Student: A tyrosine stands out from one strand of this site, ringed by the binder's phenylalanines. The target is a bacterial L,D-TPase catalytic domain-containing protein, and the design is a 63-residue minibinder that meets it with two helices.

Target: MKILIIFYLLLISSISYADNSIDIIVVNKSERILYVVKNDKIIKKYEIALGLNPTGHKKKEGDKKTPEGYYFIDGKNSNSKYFLSLHTSYPNFHDKQVSVKNNVNPGEHIAIHGLPSISILSQHLYSKGVDWTDGCIALNNSDMQELWDLTEEGTQIIIKP

Starting binder: MDRYERLAEARRRSERGFESFLRVYGELDGEPTEEELEELREEFEEFLPDYAEFVERRRRRRQ

Predicted starting complex, target first:
Amino acid sequence: MKILIIFYLLLISSISYADNSIDIIVVNKSERILYVVKNDKIIKKYEIALGLNPTGHKKKEGDKKTPEGYYFIDGKNSNSKYFLSLHTSYPNFHDKQVSVKNNVNPGEHIAIHGLPSISILSQHLYSKGVDWTDGCIALNNSDMQELWDLTEEGTQIIIKP
Amino acid sequence: MDRYERLAEARRRSERGFESFLRVYGELDGEPTEEELEELREEFEEFLPDYAEFVERRRRRRQ
């Protein structure tokens, strides 16, 4: 009895800890879907909005494009003007090389975040299902909360065309 | 744990994420061609230095 309970508690602890860790985030820009992969399975699908100029990879500050490529989450911010924010590692090494070659600023602060704090504007942007950011990836706030809770710093993200 | 071991662990964690992505790839985009798979591997290999730098910077901040 006691030994079985101890194993059960150890099992619960291990499962509980692992349940908060996901394998990778996959963004499909053309579908406007963000996928969460855990234990080699897609466990969540979220609708997303992209930058106002959504086609193609971001190459410079102000182009309103959403990046494409392989990144990771390098910060979490619970005090965002967009509810919650997961900062990506954009620009990566490749982006920086291209920016130097083209003599441009590649931009910074590309994140996954929720909706603006102004509730009427937030509902309007969400209900229209349109791209509205400066290059970030936006979710509605309930989905953003789930994703934020599932995601740790160092989590990988692939952003596909 | 020394620098080499930390970097090896960071690489293994990164490889697990990439392998997991490949295991669901068919569900997302259909079975990849040989060319697509090679391109994905190249992107992953270009990613690793950025991730290794992040791991080392994060460790230094915590000291």
């Amino acid at each position: 009895m006691k030994i079985l309970i101890i194993f059960y508690l150890l099992l619960i602890s291990s499962i509980s800890y692992a349940d908060n860790s996901i394998d990778i985030i996959v963004v499909n820009k053309s579908e406007r879907i963000l996928y969460v992969v855990k234990n080699d399975k897609i466990i969540k699908k979220y609708e997303i909005a992209l930058g106002l100029n959504p086609t193609g990879h971001k190459k410079k500050e102000g182009d309103k494009k959403t990046p494409e490529g392989y990144y990771f989450i390098d910060g979490k911010n619970s005090n965002s003007k967009y509810f919650l924010s997961l900062h990506t590692s954009y620009p990566n090494f490749h982006d920086k090389q291209v920016s130097v070659k083209n003599n441009v600023n590649p931009g910074e602060h590309i994140a996954i975040h929720g909706l603006p704090s102004i509730s009427i504007l937030s509902q309007h942007l969400y209900s229209k299902g349109v791209d509205w950011t400066d290059g970030c990836i936006a979710l509605n706030n309930s989905d953003m909360q789930e994703l934020w809770d599932l995601t740790e710093e160092g989590t990988q993200i692939i952003i596909k065309p | 744990m020394d620098r080499y071991e930390r970097l090896a662990e960071a690489r293994r964690r990164s490889e697990r994420g990439f392998e997991s992505f490949l295991r669901v790839y068919g569900e997302l985009d259909g079975e990849p061609t040989e060319e697509e798979l090679e391109e994905l591997r190249e992107e992953f290999e270009e990613f690793l230095p950025d991730y290794a730098e992040f791991v080392e910077r994060r460790r230094r901040r915590r000291q």

How should I read the comparisons?

Tutor: Every structure and binding effect here is predicted by computation, and none is measured in a laboratory. Each variant makes one replacement in the binder and is compared with the baseline, the best design so far. Your tyrosine is the target's Y70.

Student: Take F54W, on helix 2. The phenylalanine rests against target F72, D74, E153 and G154. What happens?

Tutor: The variant ranks better and becomes the baseline. W54 has the same partners, so its larger ring probably covers this partly aromatic, partly polar patch more fully.

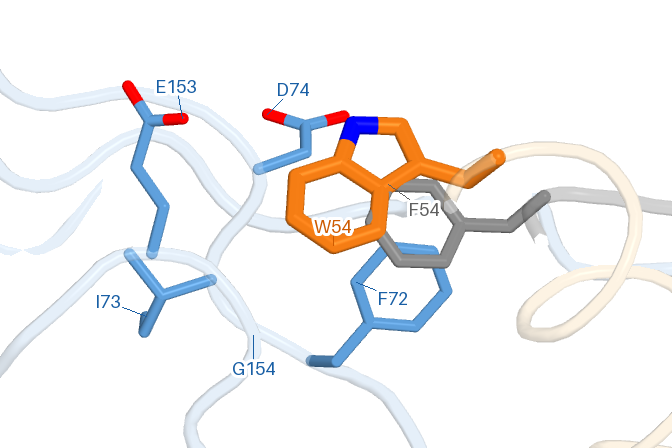
F54W, with the old side chain in gray, the new one in orange, and target F72, I73, D74, E153 and G154 in blue. Each close-up shows one of several predicted models, with close polar atoms joined by dashes; a bond that most other predictions lack is treated as absent in the text.

Student: What about Y51F, a turn away, where the tyrosine lies on target F72 and G154?

Tutor: It ranks better, and F51 is carried forward with W54. The contacts are unchanged and don't explain the gain. Possibly the hydroxyl is costly to bury without a good hydrogen-bond partner.

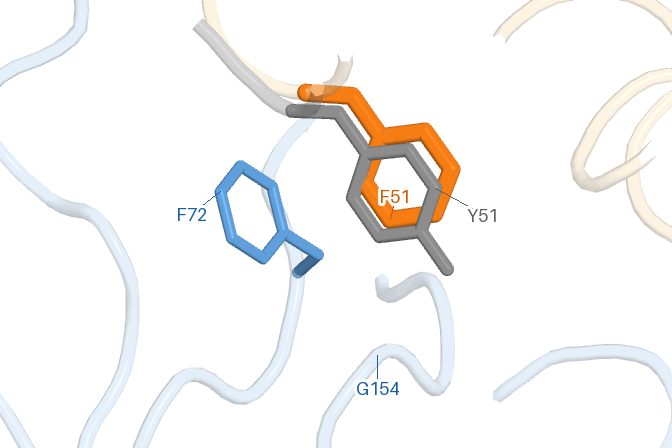
Y51F beside target F72 and G154.

Student: Late in helix 2, R58 forms a salt bridge with target E153. How does R58P fare?

Tutor: It ranks far worse. P58 makes no lasting contact with the target, and binder R16 also loses its salt bridges to target D23 and D40. Proline removes the charge and lacks the backbone NH a helix needs, so it may disturb how the whole binder sits.

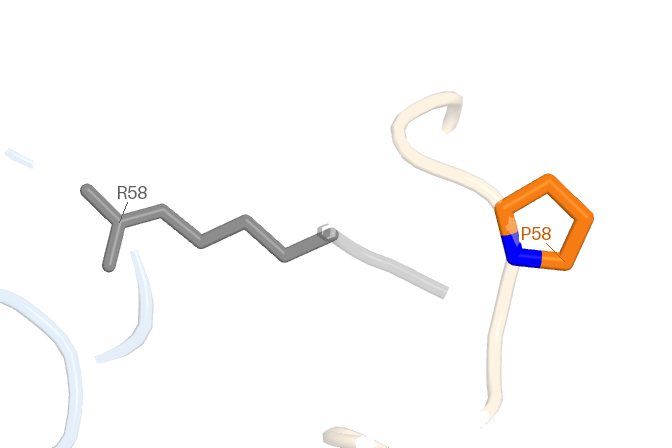
R58P, with the old binder laid onto the new pose and no target residue near enough to draw.

Student: D50, also on helix 2, touches target N92 and F93 and hydrogen-bonds to the F93 backbone. What does D50E do?

Tutor: That variant ranks worse. Glutamate keeps the charge, the neighbors and the hydrogen bond, so the contacts offer no explanation. Its extra methylene may make the same bond harder to hold in place.

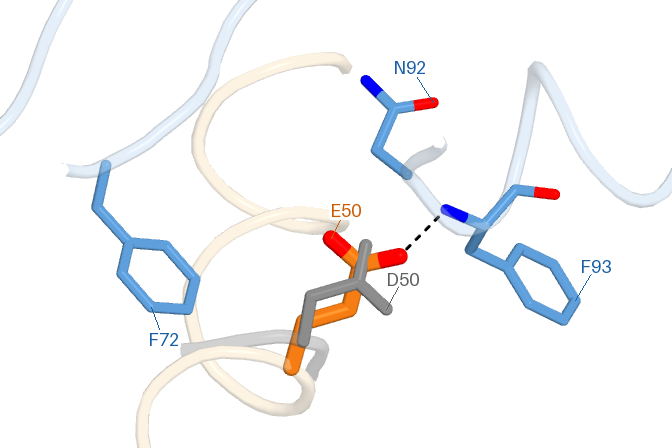
D50E with target F72, N92 and F93.

Student: And D50N, replacing that same aspartate at target N92 and F93 with an amide?

Tutor: This one ranks far worse. N50 only grazes target F72, N92 and F93, and the backbone hydrogen bond is gone. With size nearly unchanged, the likely cause is that a neutral amide accepts hydrogen bonds less strongly than a carboxylate.

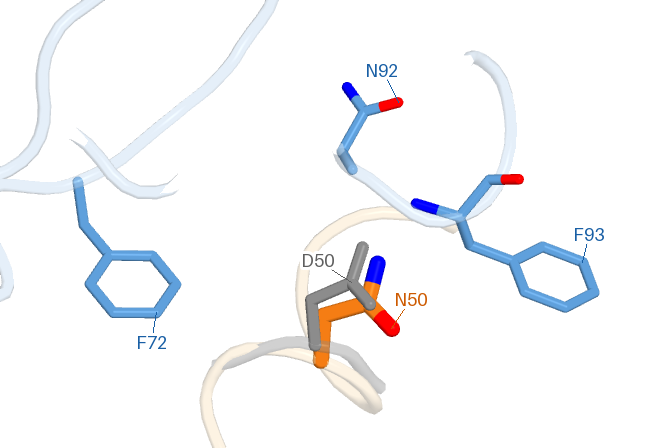
D50N near target F72, N92 and F93.

Student: D50W puts a large ring where the aspartate meets the target's F93 backbone. What follows?

Tutor: The design ranks far worse, so D50 stays. Tryptophan lies against target F72, S89 and N92, without the bond to F93. Added surface apparently cannot substitute for that polar anchor.

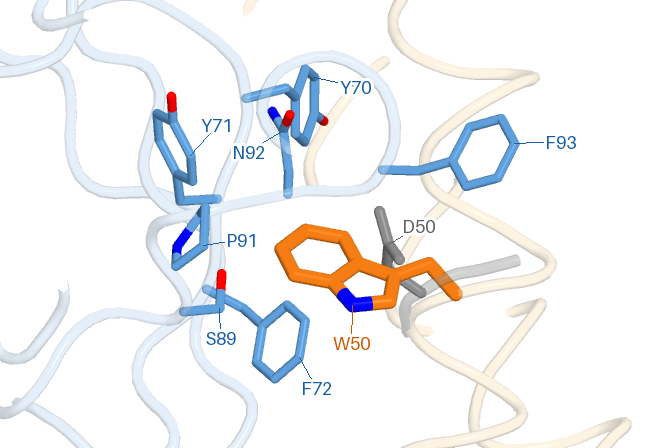
D50W among target residues including F72, S89, N92 and F93.

Student: F47, on helix 2, sits against target Y70, Y71, F72 and Q156. How does F47I compare?

Tutor: It ranks far worse than the baseline. Isoleucine reaches only Y70, and binder S14 loses its backbone hydrogen bond to target Q156. A short, branched side chain seems unable to span the surface that the flat ring covers.

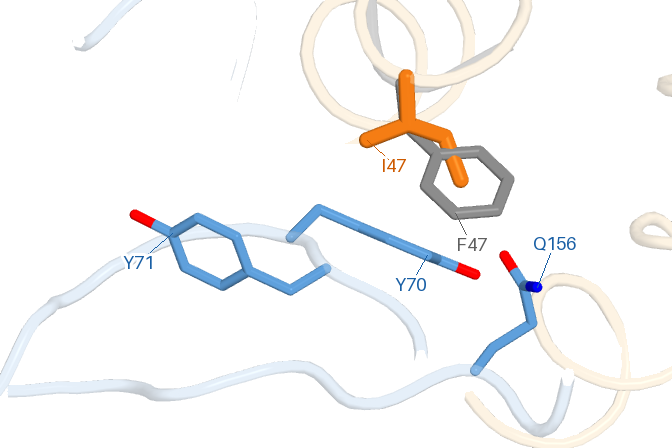
F47I with target Y70, Y71 and Q156, the old binder laid onto the new pose.

Student: On helix 1, G17 just brushes target D23, I24 and Q156. What comes of G17N?

Tutor: The result ranks far worse. N17 touches D23 and hydrogen-bonds to its backbone and to Q156. However, binder S14 loses its backbone bond to Q156, and binder R16 its salt bridges to target D23 and D40. Glycine probably lets the helix lie close to the target, and asparagine crowds that fit.

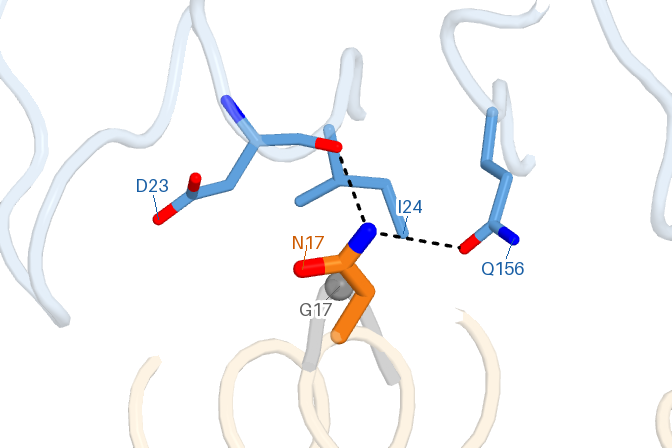
G17N facing target D23, I24 and Q156.

Student: Its neighbor F18 leans on target Y70. What about F18A?

Tutor: F18A ranks far worse, and the binder has no reliable predicted placement, so there are no new contacts to read. A methyl group presumably leaves a gap where the ring supports the interface.

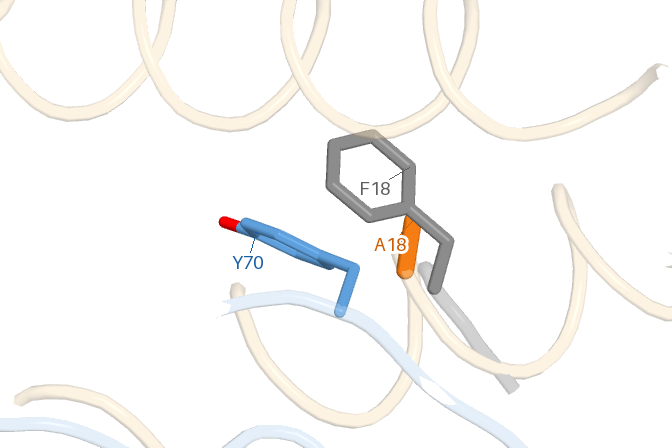
F18A and target Y70.

Student: F21, on helix 1, covers target I24, V26, I158 and K160. Where does F21H land?

Tutor: It ranks about the same, and the baseline keeps F21. Histidine still touches I24, I158 and K160 and adds a hydrogen bond to K160. It gives up V26, though, and binder F18 loses contact with target Y70. The gain and losses may roughly cancel.

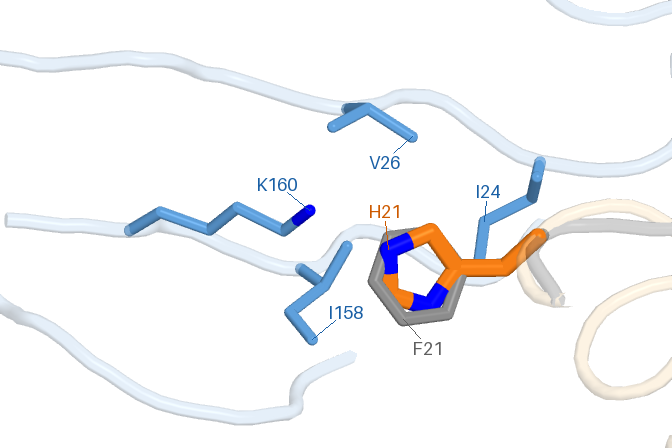
F21H against target I24, V26, I158 and K160.

Student: F18R trades the ring on target Y70 for a long, charged side chain. How does it do?

Tutor: It ranks far worse, with no trustworthy pose for the complex. Arginine's charge is probably hard to accommodate in this aromatic neighborhood, though no contacts are available to confirm that.

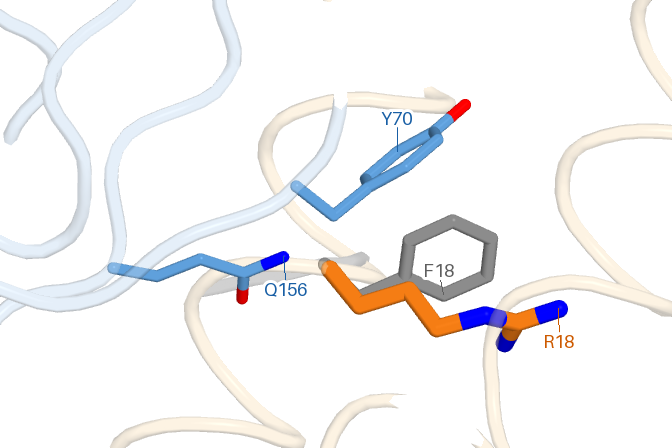
F18R with target Y70 and Q156.

Student: Near the end of helix 1, L28 contacts target Y35 and I42. And L28I?

Tutor: This variant ranks better, so I28 joins F51 and W54 in the baseline. Isoleucine keeps both partners and also reaches target V26, while binder D29 gains a hydrogen bond to target N28. Branching nearer the backbone seems to suit this hydrophobic patch.

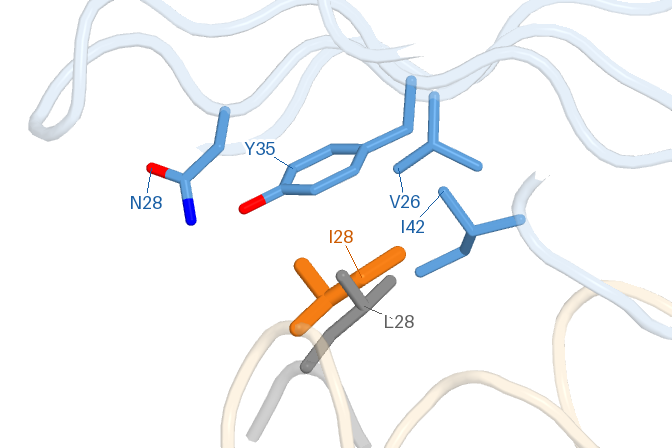
L28I amid target V26, N28, Y35 and I42.

Student: S20, on helix 1, sits against target D23 and hydrogen-bonds to it and to target D40. What does S20Q bring?

Tutor: A design that ranks far worse. Glutamine touches both aspartates and bonds to D23 and the backbone of target N39 and D40. Binder R13 and I28 also gain contacts, with target G154 and N28 respectively. But binder R16 loses its salt bridge to D40, and binder F21 leaves target I24. The longer side chain likely shifts the helix.

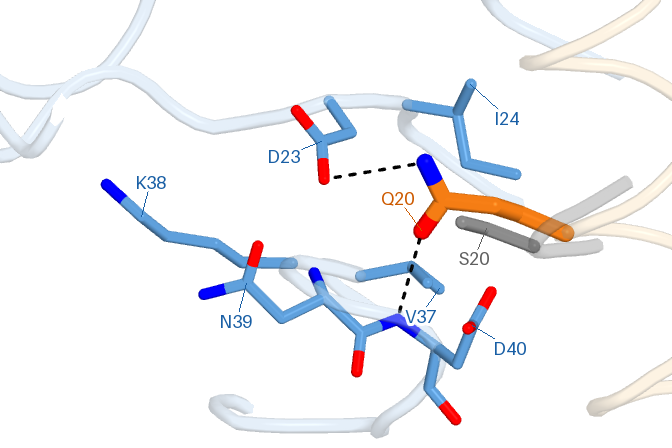
S20Q near target D23, I24, V37, N39 and D40.

Student: A turn along, R23 lies against target D40 and forms a salt bridge with it. How about R23K?

Tutor: The two rank about level, and R23 stays. Lysine preserves both the contact and the salt bridge, suggesting that either positive side chain serves.

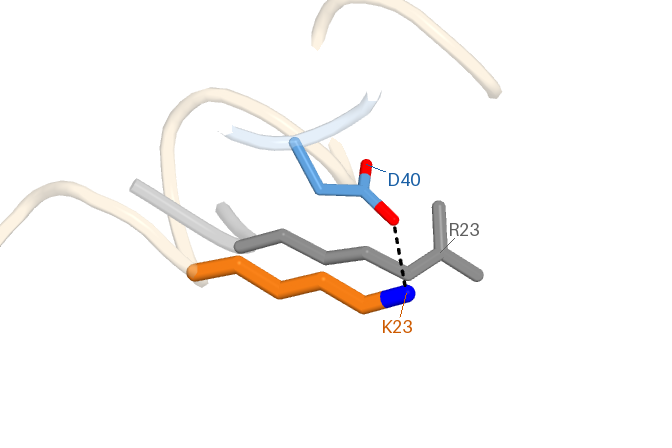
R23K beside target D40.

Student: F47N puts an amide in place of the ring on target Y70, Y71, F72 and Q156. What is the outcome?

Tutor: It ranks worse. N47 keeps Y70 and Y71 and hydrogen-bonds to Q156, but loses F72. Binder S14 exchanges its backbone bond to Q156 for another hydrogen bond to that residue, and binder R13 picks up target G154 and the E153 backbone. These additions may partly offset the missing ring, which would explain a smaller drop than with isoleucine.

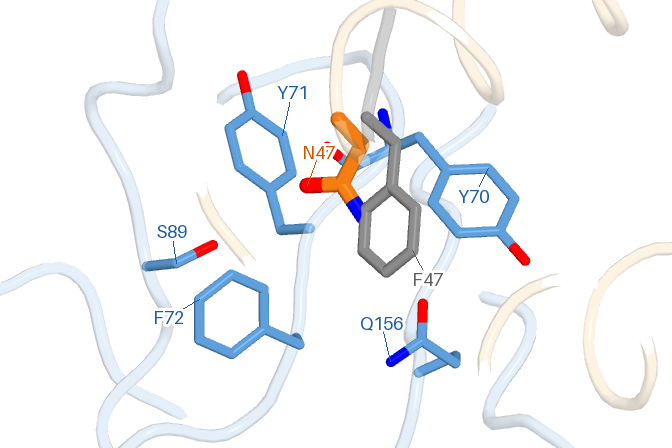
F47N with target Y70, Y71, F72, S89 and Q156.

Student: And S20R, where the serine hydrogen-bonds to target D23 and D40?

Tutor: Arginine there ranks far worse. It touches D23 and forms salt bridges with both aspartates, yet binder R16 loses its bridge to D40 and binder V24 comes away from target I42. As with glutamine, bulk seems to upset neighboring contacts, even though the charges match.

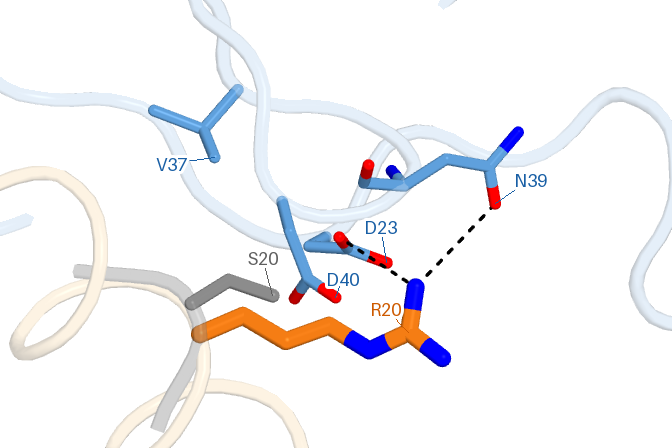
S20R among target D23, V37, N39 and D40.

Student: F18M replaces the ring on target Y70 with a flexible, nonpolar chain. How does it fare?

Tutor: The variant ranks far worse. Methionine still touches Y70, and binder R13 gains contact with target G154 and a backbone hydrogen bond to target Q156, so the contacts alone don't account for the drop. Taken with alanine and arginine, it suggests that the ring's shape and rigidity matter.

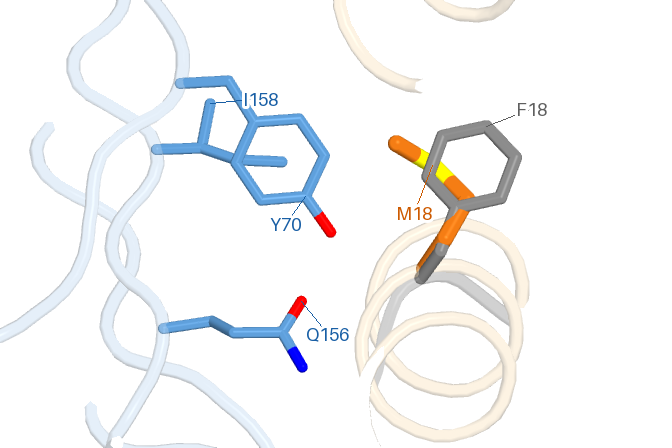
F18M beside target Y70, Q156 and I158.

Student: Which design is best overall?

Tutor: L28I+Y51F+F54W, which ranks far better than the start and has a confidently predicted interface.

Final binder: MDRYERLAEARRRSERGFESFLRVYGEIDGEPTEEELEELREEFEEFLPDFAEWVERRRRRRQ

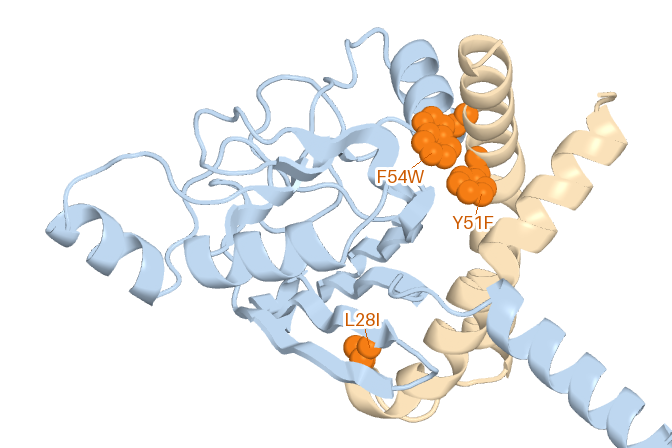
The final complex, with the target in pale blue, the binder in pale orange, and the side chains of L28I+Y51F+F54W as orange spheres.

Student: What does this target want from a binder?

Tutor: The predictions favor aromatic rings around target Y70 and F72: phenylalanine at binder positions 18, 47 and 51, and tryptophan at 54. On the hydrophobic strand surface, they favor isoleucine over leucine at 28, against target V26, Y35 and I42, and accept either phenylalanine or histidine at 21. Binder V24 and F44 also sit in the interface, but no variant tests them.

Among the binder's polar positions, they favor aspartate at 50 for the target's F93 backbone, arginine or lysine at 23 for target D40, and keeping R58 opposite target E153. Near target D23, they prefer the binder's small G17 and S20.

They disfavor proline at 58, losing the carboxylate at 50, removing the rings at 18 or 47, and adding bulk at 17 or 20. Also avoid new hydrogen bonds or salt bridges that displace existing ones: every variant that loses the bridge from binder R16 to target D40, or the backbone bond between binder S14 and target Q156, ranks worse or far worse.